Scientist: The target is a dehydratase-family protein from Streptomyces, and the sequence may be only one domain of it. Target sequence: MGQVLGTSADHRIDQERVDAFARVTGDDQWIHVDPGRARAAGGTIVHGHLLLSLIPVMSTEAFTVTDAVRTVNHRLDGVRFRAPVPTGEGVRGRFRLTGARPRVRDWYELVLGVEIELLDGPVVCRAVQTYLCALRT
The binder is an 82-residue minibinder. Starting sequence: MKYTLEELLLMLSAALNKASKGLNLFSVLLSGDAIWILVKGENKTVIYRIDEKTKDKFEKIAKKILKEIKKELKKAKKKEKQ

Modelled complex:
């Protein structure tokens, strides 16, 4: 295991997207949604949880499992935020297959090492995503 | 089917190596009682599986994998030529 699967498309996260995420979640701390106040800190930053929320779409851009008819989020482990992401920056996800095993009743488990990075570096978030995949039988 | 998954893995590996023309276009491994075949595109991997339940479909699945390998080989050769 440890096989590199792929890299997502680029995902730009502008202030409009940050504000929308803040409204949906209620996480409207000034560092995310108040550009005037955040100016002294170098501008607003993207929520760490917004980065995590991109993993499902990024994974579909990095790999496909041809015999899976349904994929379910099962676990998200070992999340580490390594650096802030300034609002307006683009990110991408790199995916590595770290585990695969059968589960019950024609399901199997995929364990993925995920690194989310700024387009010109560095890595800003690491996580381990586990999916459960249902087979068409 | 007479062949074990291990035997099918070896047969498939040989066929995919030949089809890949020396380029690093795939990985094959046995894990969780299934053969996993990773066809490596530039940014995206397509994953195929063969297990004891789908063993009888080996030829059909292998043909799909070979087609995908040929597709990726064509892309790789285009990139070499610019």
């Amino acid at each position: 295991m440890g096989q590199v699967l792929g890299t997502s498309a680029d995902h730009r996260i502008d202030q409009e997207r940050v504000d929308a995420f803040a409204r949906v979640t209620g996480d409207d701390q000034w560092i995310h949604v108040d550009p005037g106040r955040a100016r002294a800190a170098g501008g607003t930053i993207v929520h760490g949880h917004l980065l995590l929320s991109l993993i499902p779409v990024m994974s579909t851009e990095a790999f496909t499992v041809t015999d899976a008819v349904r994929t379910v989020n099962h676990r998200l482990d070992g999340v580490r935020f390594r650096a802030p992401v300034p609002t307006g920056e683009g990110v991408r996800g790199r995916f590595r297959l770290t585990g695969a095993r059968p589960r019950v009743r024609d399901w199997y488990e995929l364990v993925l090492g995920v690194e989310i990075e700024l387009l010109d570096g560095p890595v800003v978030c690491r996580a381990v995503q586990t999916y459960l995949c249902a087979l068409r039988t | 089917m007479k062949y074990t998954l291990e035997e099918l893995l070896l047969m498939l590996s040989a066929a995919l190596n030949k089809a890949s023309k020396g380029l690093n276009l795939f990985s094959v491994l046995l894990s969780g009682d299934a053969i996993w075949i990773l066809v490596k595109g530039e940014n995206k991997t397509v994953i195929y599986r063969i297990d004891e339940k789908t063993k009888d479909k080996f030829e059909k699945i292998a043909k799909k994998i070979l087609k995908e390998i040929k597709k990726e080989l064509k892309k790789a050769k285009k990139k070499e030529k610019q």
Where on the target does it sit?

Colleague: Mostly along two target strands, Q3 to T7 and F63 to V65, which the binder's third strand pairs with around T45 and I47. Nearby are the target's helix end T60 to A62, a patch at A100 and Y108, and two acids, D67 and D106. In the starting model, the binder's W36 lies on A100, Y108 and L110, K44 reaches the helix end, R49 pairs with D67 and K53 with D106. Both the structures and the binding verdicts are computed, the verdicts from how the predicted interfaces rate; nothing is measured, so whether any design binds is unknown.

Scientist: Take L9K first, on helix 1. Is that variant predicted to bind the target less or more avidly than the baseline?

Colleague: About equally avidly, by the prediction. Neither L9 nor K9 has a steady contact with the target, so a change of charge there probably matters little to the interface. The baseline stays as it is.

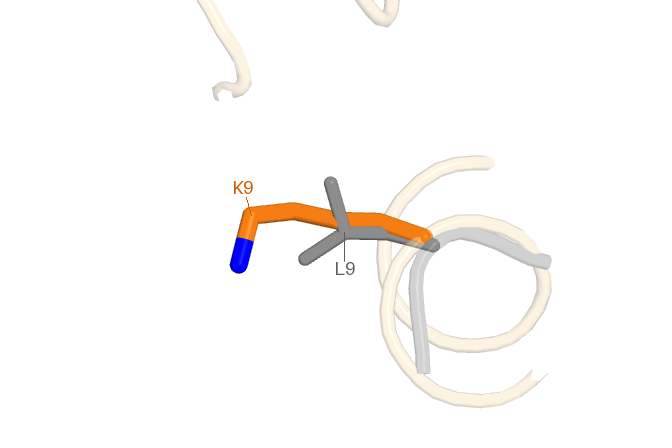
Close-up of L9K, with the old side chain in gray and the new one in orange; target residues are drawn in blue, but none is close enough to appear here. Each close-up shows one of several predicted models, with close polar atoms joined by dashes; the text follows the consensus of the predictions, so the two can differ.

Scientist: If the binder carried L9K + S27K + S31E, the last two on strand 1, would its predicted binding get stronger?

Colleague: Yes, it is predicted to get plainly stronger. S27 hydrogen-bonds to the target's Q3, while K27 packs against that residue instead. S31 only grazes the target's M1 and A100, and E31 rests firmly on both. The longer side chains probably offer more contact than serine. L9K alone is neutral, so the gain seems to come with the strand 1 pair, though nothing separates those two. All three mutations join the baseline.

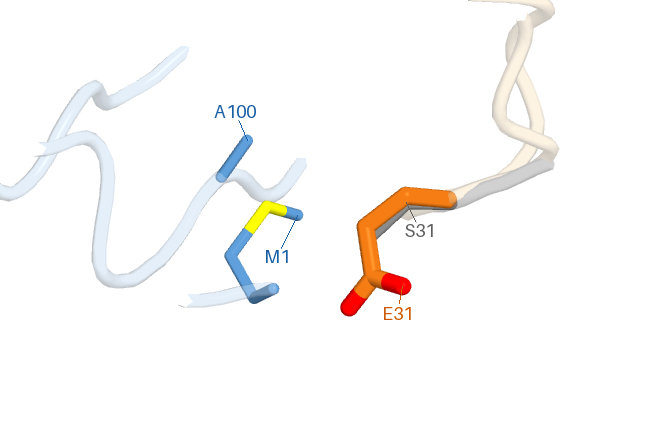
Close-up of S31E, with the target's M1 and A100.

Scientist: Suppose someone swaps in K27A + G32A + T45Q + V46A. Is that an upgrade for predicted binding?

Colleague: No, a large predicted downgrade. The model no longer finds a dependable way to dock the binder, so there are no new contacts to read. In the baseline, K27 packs on the target's Q3, and T45 on strand 3 pairs through its backbone with L5, A62 and T64. G32 and V46 make only light contact. With four mutations at once, the blame can't be assigned. The baseline is unchanged.

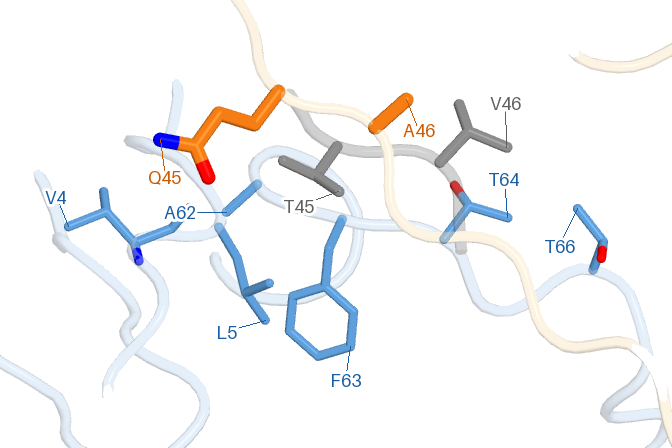
Close-up of T45Q and V46A, the variant laid onto the earlier design's pose, with the target's V4, L5, A62, F63, T64 and T66.

Scientist: Does M11I + G32Y + A34T + V46T strengthen or weaken the predicted complex?

Colleague: It strengthens it plainly, in the prediction. The clearest new contact is in the loop at 32: glycine hardly meets the target, whereas Y32 packs on R101 and P102. Tyrosine's large ring probably supplies surface that glycine lacks. T34 just reaches P102, T46 touches T64 and T66 as lightly as V46 does, and position 11 stays clear of the target. Some contacts are lost too, including I47 on L5, and the credit belongs to the group. All four mutations carry forward.

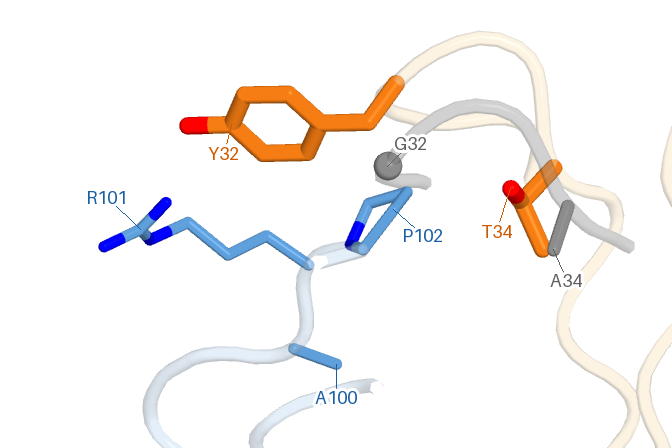
Close-up of G32Y and A34T, with the target's A100, R101 and P102.

Scientist: Next is L29H + T45I + I47S + R49F. Is this variant predicted to bind less or more avidly than the baseline?

Colleague: Much less avidly, by the prediction, and the binder shifts on the target. I45 takes over the backbone pairing with T64 and T66 that belongs to I47 in the baseline. S47 hydrogen-bonds to D67 instead, and H29 leaves M1 for P102. F49 packs on L135 and T137, giving up arginine's salt bridge with D67. Losing that charge pair probably hurts, but the four mutations aren't separated. None is kept.

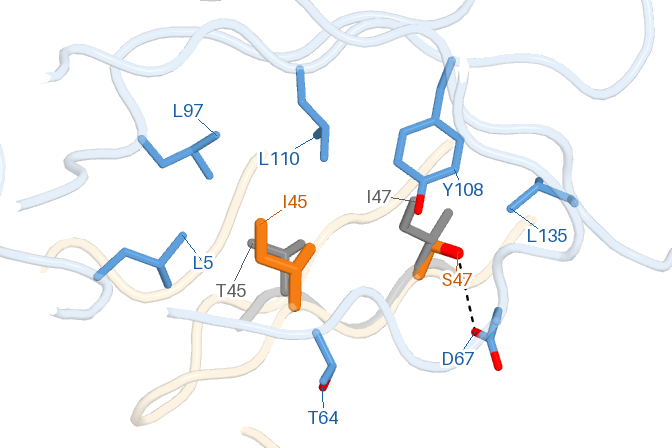
Close-up of T45I and I47S, the old binder laid onto the new pose, with the target's L5, T64, D67, L97, Y108, L110 and L135.

Scientist: If the binder carried W36L alone, on strand 2, would its predicted binding get stronger?

Colleague: Yes, plainly stronger in the prediction, and here a single mutation gets the credit. W36 packs on the target's A100, R101 and Y108; L36 keeps only Y108. Meanwhile T34 now packs on Y108 and I47 on L5. Perhaps the smaller leucine lets its neighbors settle closer. L36 enters the baseline.

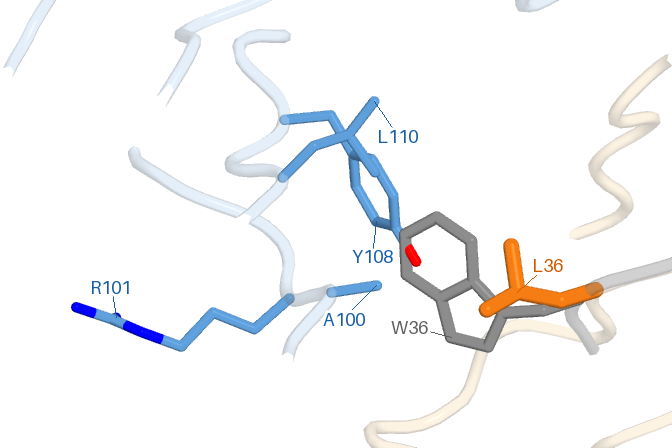
Close-up of W36L, with the target's A100, R101, Y108 and L110.

Scientist: Suppose someone swaps in K27L + K44Q + K53R. Is that an upgrade for predicted binding?

Colleague: No, a large predicted downgrade. L27 still packs on Q3. Q44 keeps its hydrogen bond to the backbone of T60 but loses its packing on E61 and T64. R53 only brushes D106, where K53 forms a salt bridge. Weaker charge pairing is a likely factor, since glutamine is neutral beside the acidic E61, but the group can't be split. The baseline holds.

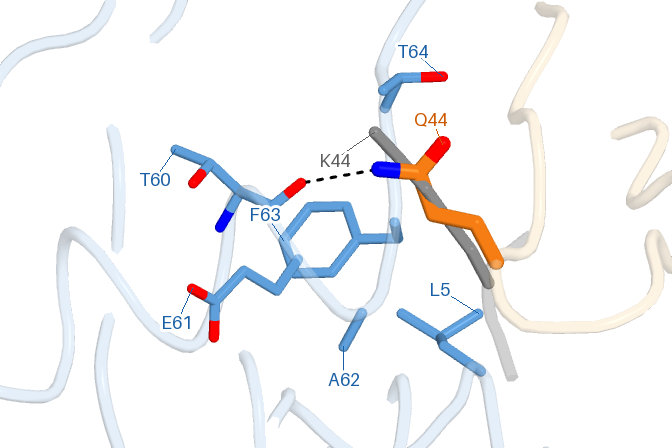
Close-up of K44Q, with the target's L5, T60, E61, A62, F63 and T64.

Scientist: Does Y32D + L38F + K40R + I47L strengthen or weaken the predicted complex?

Colleague: It weakens it greatly, in the prediction, leaving no trustworthy docked arrangement. The residues being replaced all have work to do: Y32 packs on R101 and P102, L38 packs on Q3, K40 hydrogen-bonds to Q3, and I47 packs on L5 and V65 while its backbone pairs with T64 and T66. Aspartate near R101 might look sensible by charge, and the contacts don't show which swap fails. The baseline remains.

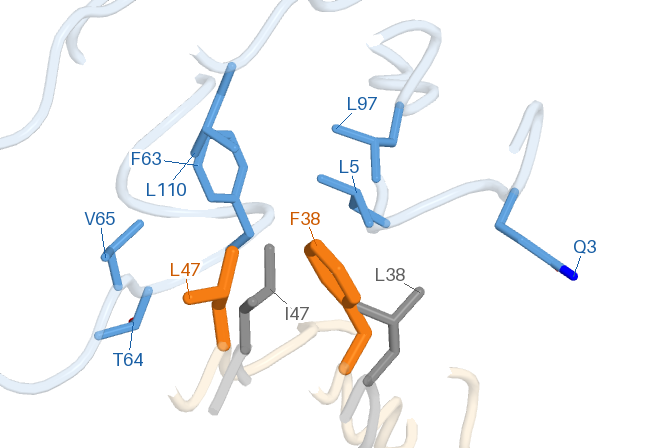
Close-up of I47L and L38F, with the target's Q3, L5, F63, T64, V65, L97 and L110.

Scientist: Now K27T + A62L + I65S, the last two on the binder's helix 2. Is this predicted to bind less or more avidly?

Colleague: About equally avidly, by the prediction. T27 still packs on the target's Q3, so lysine's length and charge are probably not essential there. Binder positions 62 and 65 have no steady contact with the target before or after. The baseline keeps K27, A62 and I65.

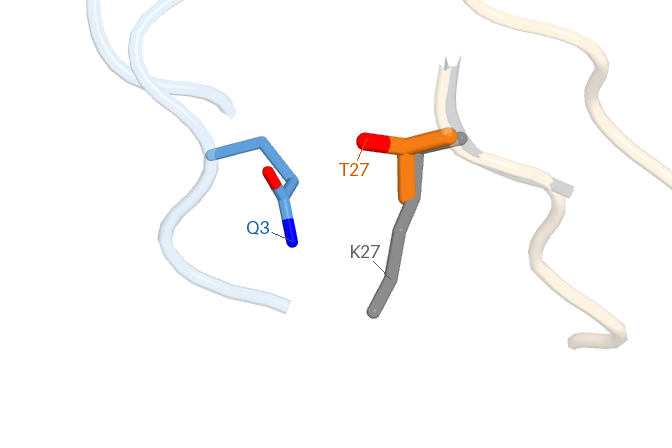
Close-up of K27T, with the target's Q3.

Scientist: If the binder carried L36M + L38M + N43L, would its predicted binding get stronger?

Colleague: No, it is predicted to weaken greatly, again without a reliable docked arrangement. In the baseline, L36 packs on Y108, L38 packs on Q3, and N43 pairs backbone to backbone with the target's T7. Methionine is greasy like leucine, so polarity doesn't explain the loss at 36 or 38, and the contacts single out no culprit. All three mutations are dropped.

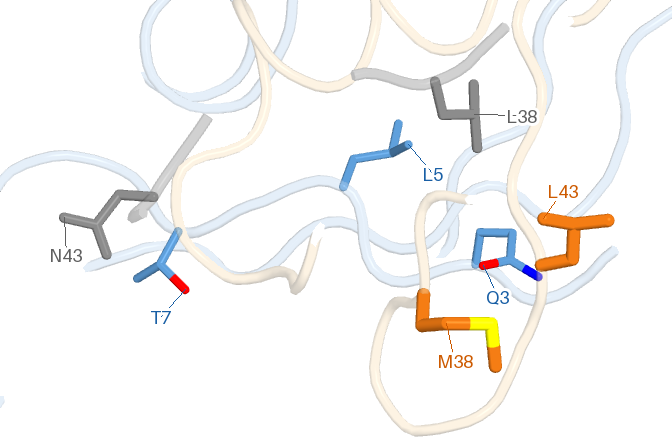
Close-up of N43L and L38M, the variant laid onto the earlier design's pose, with the target's Q3, L5 and T7.

Scientist: Suppose someone swaps in K27N + L36K + I47V. Is that an upgrade for predicted binding?

Colleague: No, a large predicted downgrade, and the docking is once more unreliable. L36K is a natural suspect, because it puts a charge where a greasy side chain packs on Y108. I47V also trims a side chain that packs on L5 and V65. That is inference, as the three mutations come together. The baseline doesn't move.

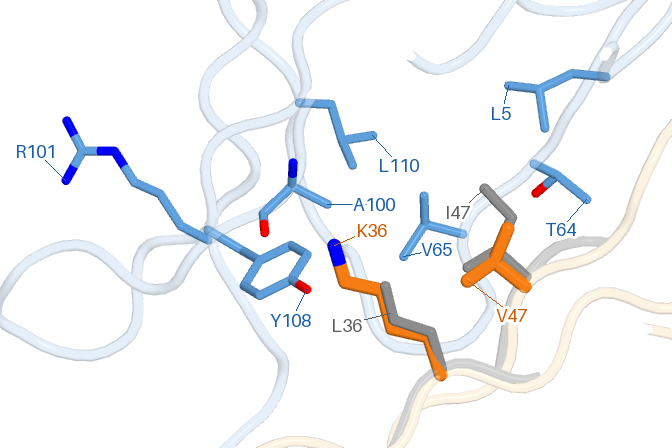
Close-up of I47V and L36K, the variant laid onto the earlier design's pose, with the target's L5, T64, V65, A100, R101, Y108 and L110.

Scientist: Does K40M + K44Q + T45A + R49K strengthen or weaken the predicted complex?

Colleague: It weakens it greatly, in the prediction, and the binder slides to a new position. A45 now pairs with T64 and T66, and N43 loses its pairing with T7. Q44 gives up the whole T60 to T64 stretch for a hydrogen bond to T66. K49 forms its salt bridge with D106 rather than D67, so keeping a positive charge doesn't preserve the original partner. M40 packs on L97 instead of bonding to Q3. No one mutation can be blamed, and the baseline stands.

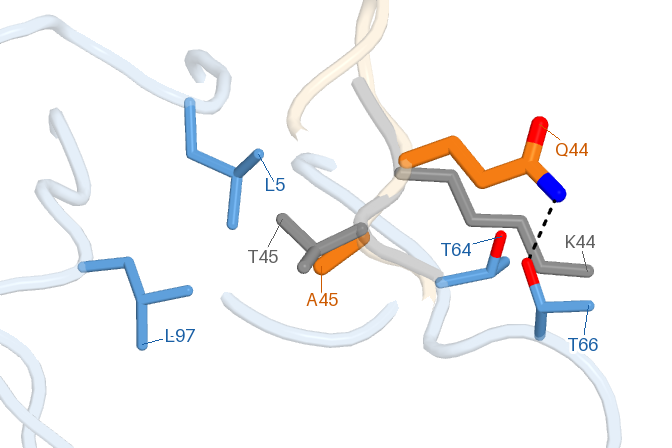
Close-up of T45A and K44Q, the old binder laid onto the new pose, with the target's L5, T64, T66 and L97.

Scientist: What about T34Y + L36M + T46L + Y48T: predicted to bind less or more avidly than the baseline?

Colleague: Much less avidly, by the prediction, with no dependable docking. T34 and L36 both pack on Y108 in the baseline, and Y48 packs on T66; T46 only grazes T64 and T66. The set enlarges 34 and 46 and shrinks 48, so crowding and lost contact are both possible, but the model can't tell them apart. Nothing is carried forward.

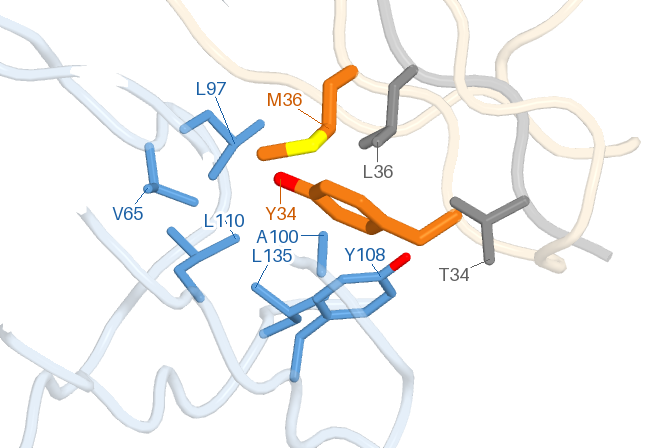
Close-up of L36M and T34Y, with the target's V65, L97, A100, Y108, L110 and L135.

Scientist: If the binder carried only L36A, would its predicted binding get stronger?

Colleague: No, it is predicted to weaken plainly. A36 hardly reaches Y108, where L36 packs firmly. L38 gains a contact with L5, but that doesn't make up for it. Alanine is probably too small here, and because the mutation is alone, the loss belongs to it. L36 stays in the baseline.

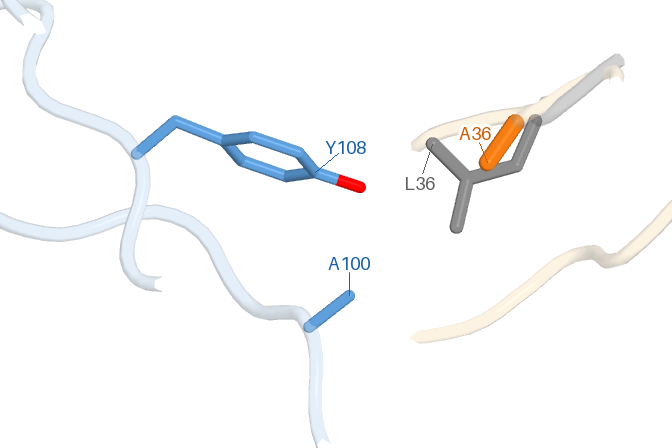
Close-up of L36A, with the target's A100 and Y108.

Scientist: Suppose someone swaps in L29M + E31Y + K44S. Is that an upgrade for predicted binding?

Colleague: No, a plain predicted downgrade. Y31 actually gains, packing on M1 and hydrogen-bonding to its backbone. M29 moves from M1 to Q3. S44, however, keeps only A62, losing the hydrogen bond to T60 and the packing on E61, F63 and T64. Serine is short and uncharged, which probably costs contact there, though the group isn't separated. The baseline is kept.

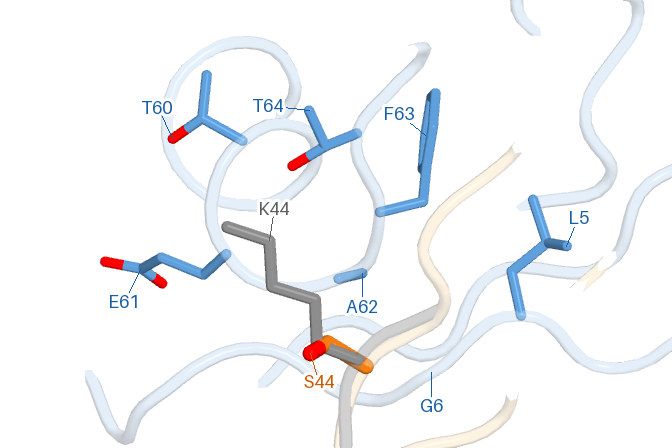
Close-up of K44S, with the target's L5, G6, T60, E61, A62, F63 and T64.

Scientist: Does K40H, on strand 2, strengthen or weaken the predicted complex?

Colleague: It does neither to any clear degree, in the prediction. K40 hydrogen-bonds to the target's Q3, and H40 merely grazes V4. That hydrogen bond therefore seems to contribute little. The baseline keeps K40.

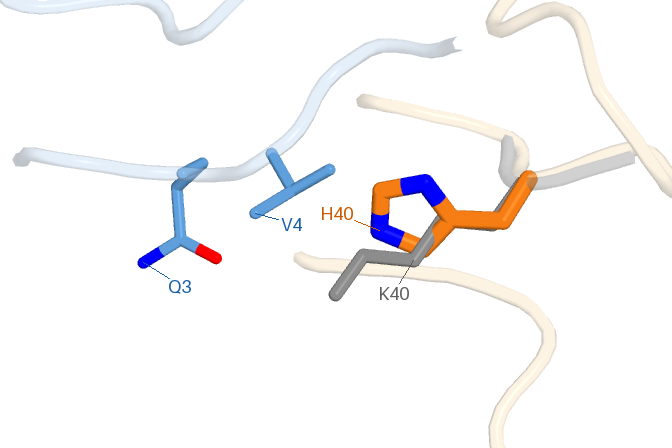
Close-up of K40H, with the target's Q3 and V4.

Scientist: And L29I, on strand 1: predicted to bind less or more avidly?

Colleague: About equally avidly, by the prediction. I29 packs on the target's M1 just as L29 does. The two side chains are alike in size and greasiness, which probably explains the tie. L29 remains in the baseline.

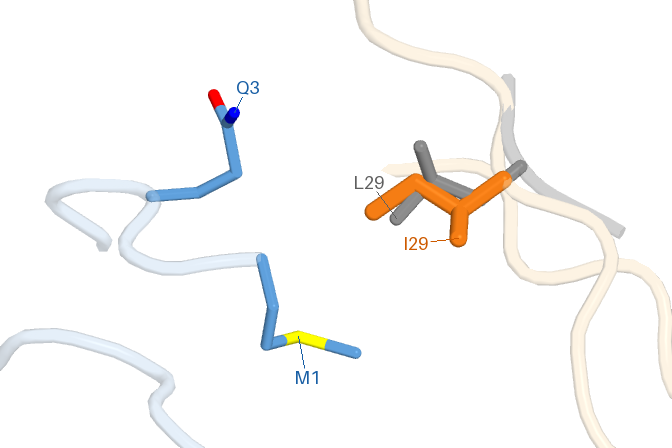
Close-up of L29I, with the target's M1 and Q3.

Scientist: If the binder carried Y32F + L36F + Y48F + K53F, would its predicted binding get stronger?

Colleague: No, it is predicted to weaken greatly. F32 still packs on R101 and P102, F48 still packs on T66, and F36 even adds A100 to Y108. F53 is different: it has no steady contact, so the salt bridge with D106 is gone. Losing that charge is a likely part of the cost, but T34 also loses Y108 and K40 loses Q3. The four mutations are rejected together.

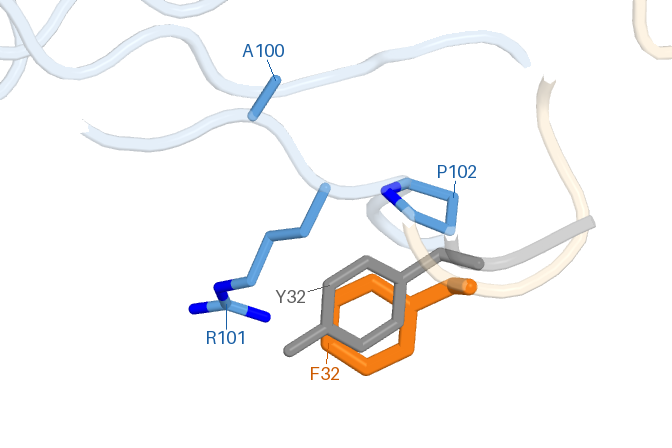
Close-up of Y32F, with the target's A100, R101 and P102.

Scientist: So which design is the overall best?

Colleague: The baseline set by W36L, which also carries L9K, S27K, S31E, M11I, G32Y, A34T and V46T. It is predicted to bind far better than the start, through a confidently modelled interface. Final sequence: MKYTLEELKLILSAALNKASKGLNLFKVLLEYDTILILVKGENKTTIYRIDEKTKDKFEKIAKKILKEIKKELKKAKKKEKQ

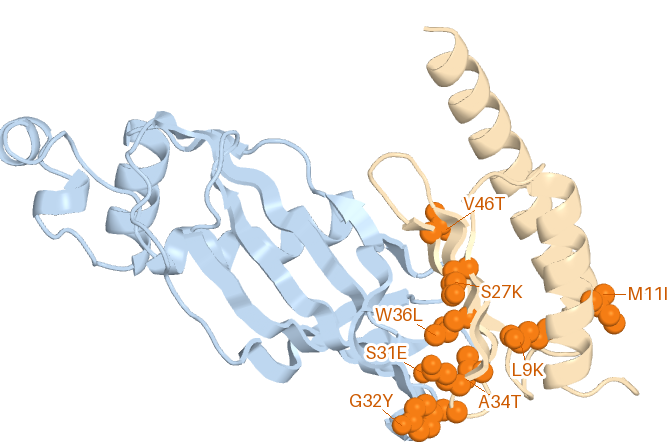
The whole final complex, target in pale blue and binder in pale orange, with the side chains that differ from the start as orange spheres.

Scientist: What does this target want from a binder, then?

Colleague: The predictions favor a well-paired strand at its center. T45 and I47 pair with L5, A62, T64 and T66, and I47 adds greasy packing on L5 and V65. Every group that alters either one does far worse, though always alongside other mutations.

Position 36, facing Y108, has the clearest evidence: a mid-sized greasy leucine is favored over both bulky tryptophan and small alanine. Methionine, lysine and phenylalanine appear there only in groups that fail.

Around the edge, the predictions favor positive charge: K44 by E61, R49 on D67 and K53 on D106. Replacements at these positions all sit in losing groups, even those that keep the charge, so caution is wise but the individual costs are unknown. At 32, a broad aromatic ring suits R101 and P102.

Other positions look forgiving. Lysine or threonine serves at 27 against Q3, leucine or isoleucine at 29 against M1, and lysine or histidine at 40. What the predictions advise against is disturbing the central strand, shrinking 36 to alanine, or giving up the charged partners of D67 and D106.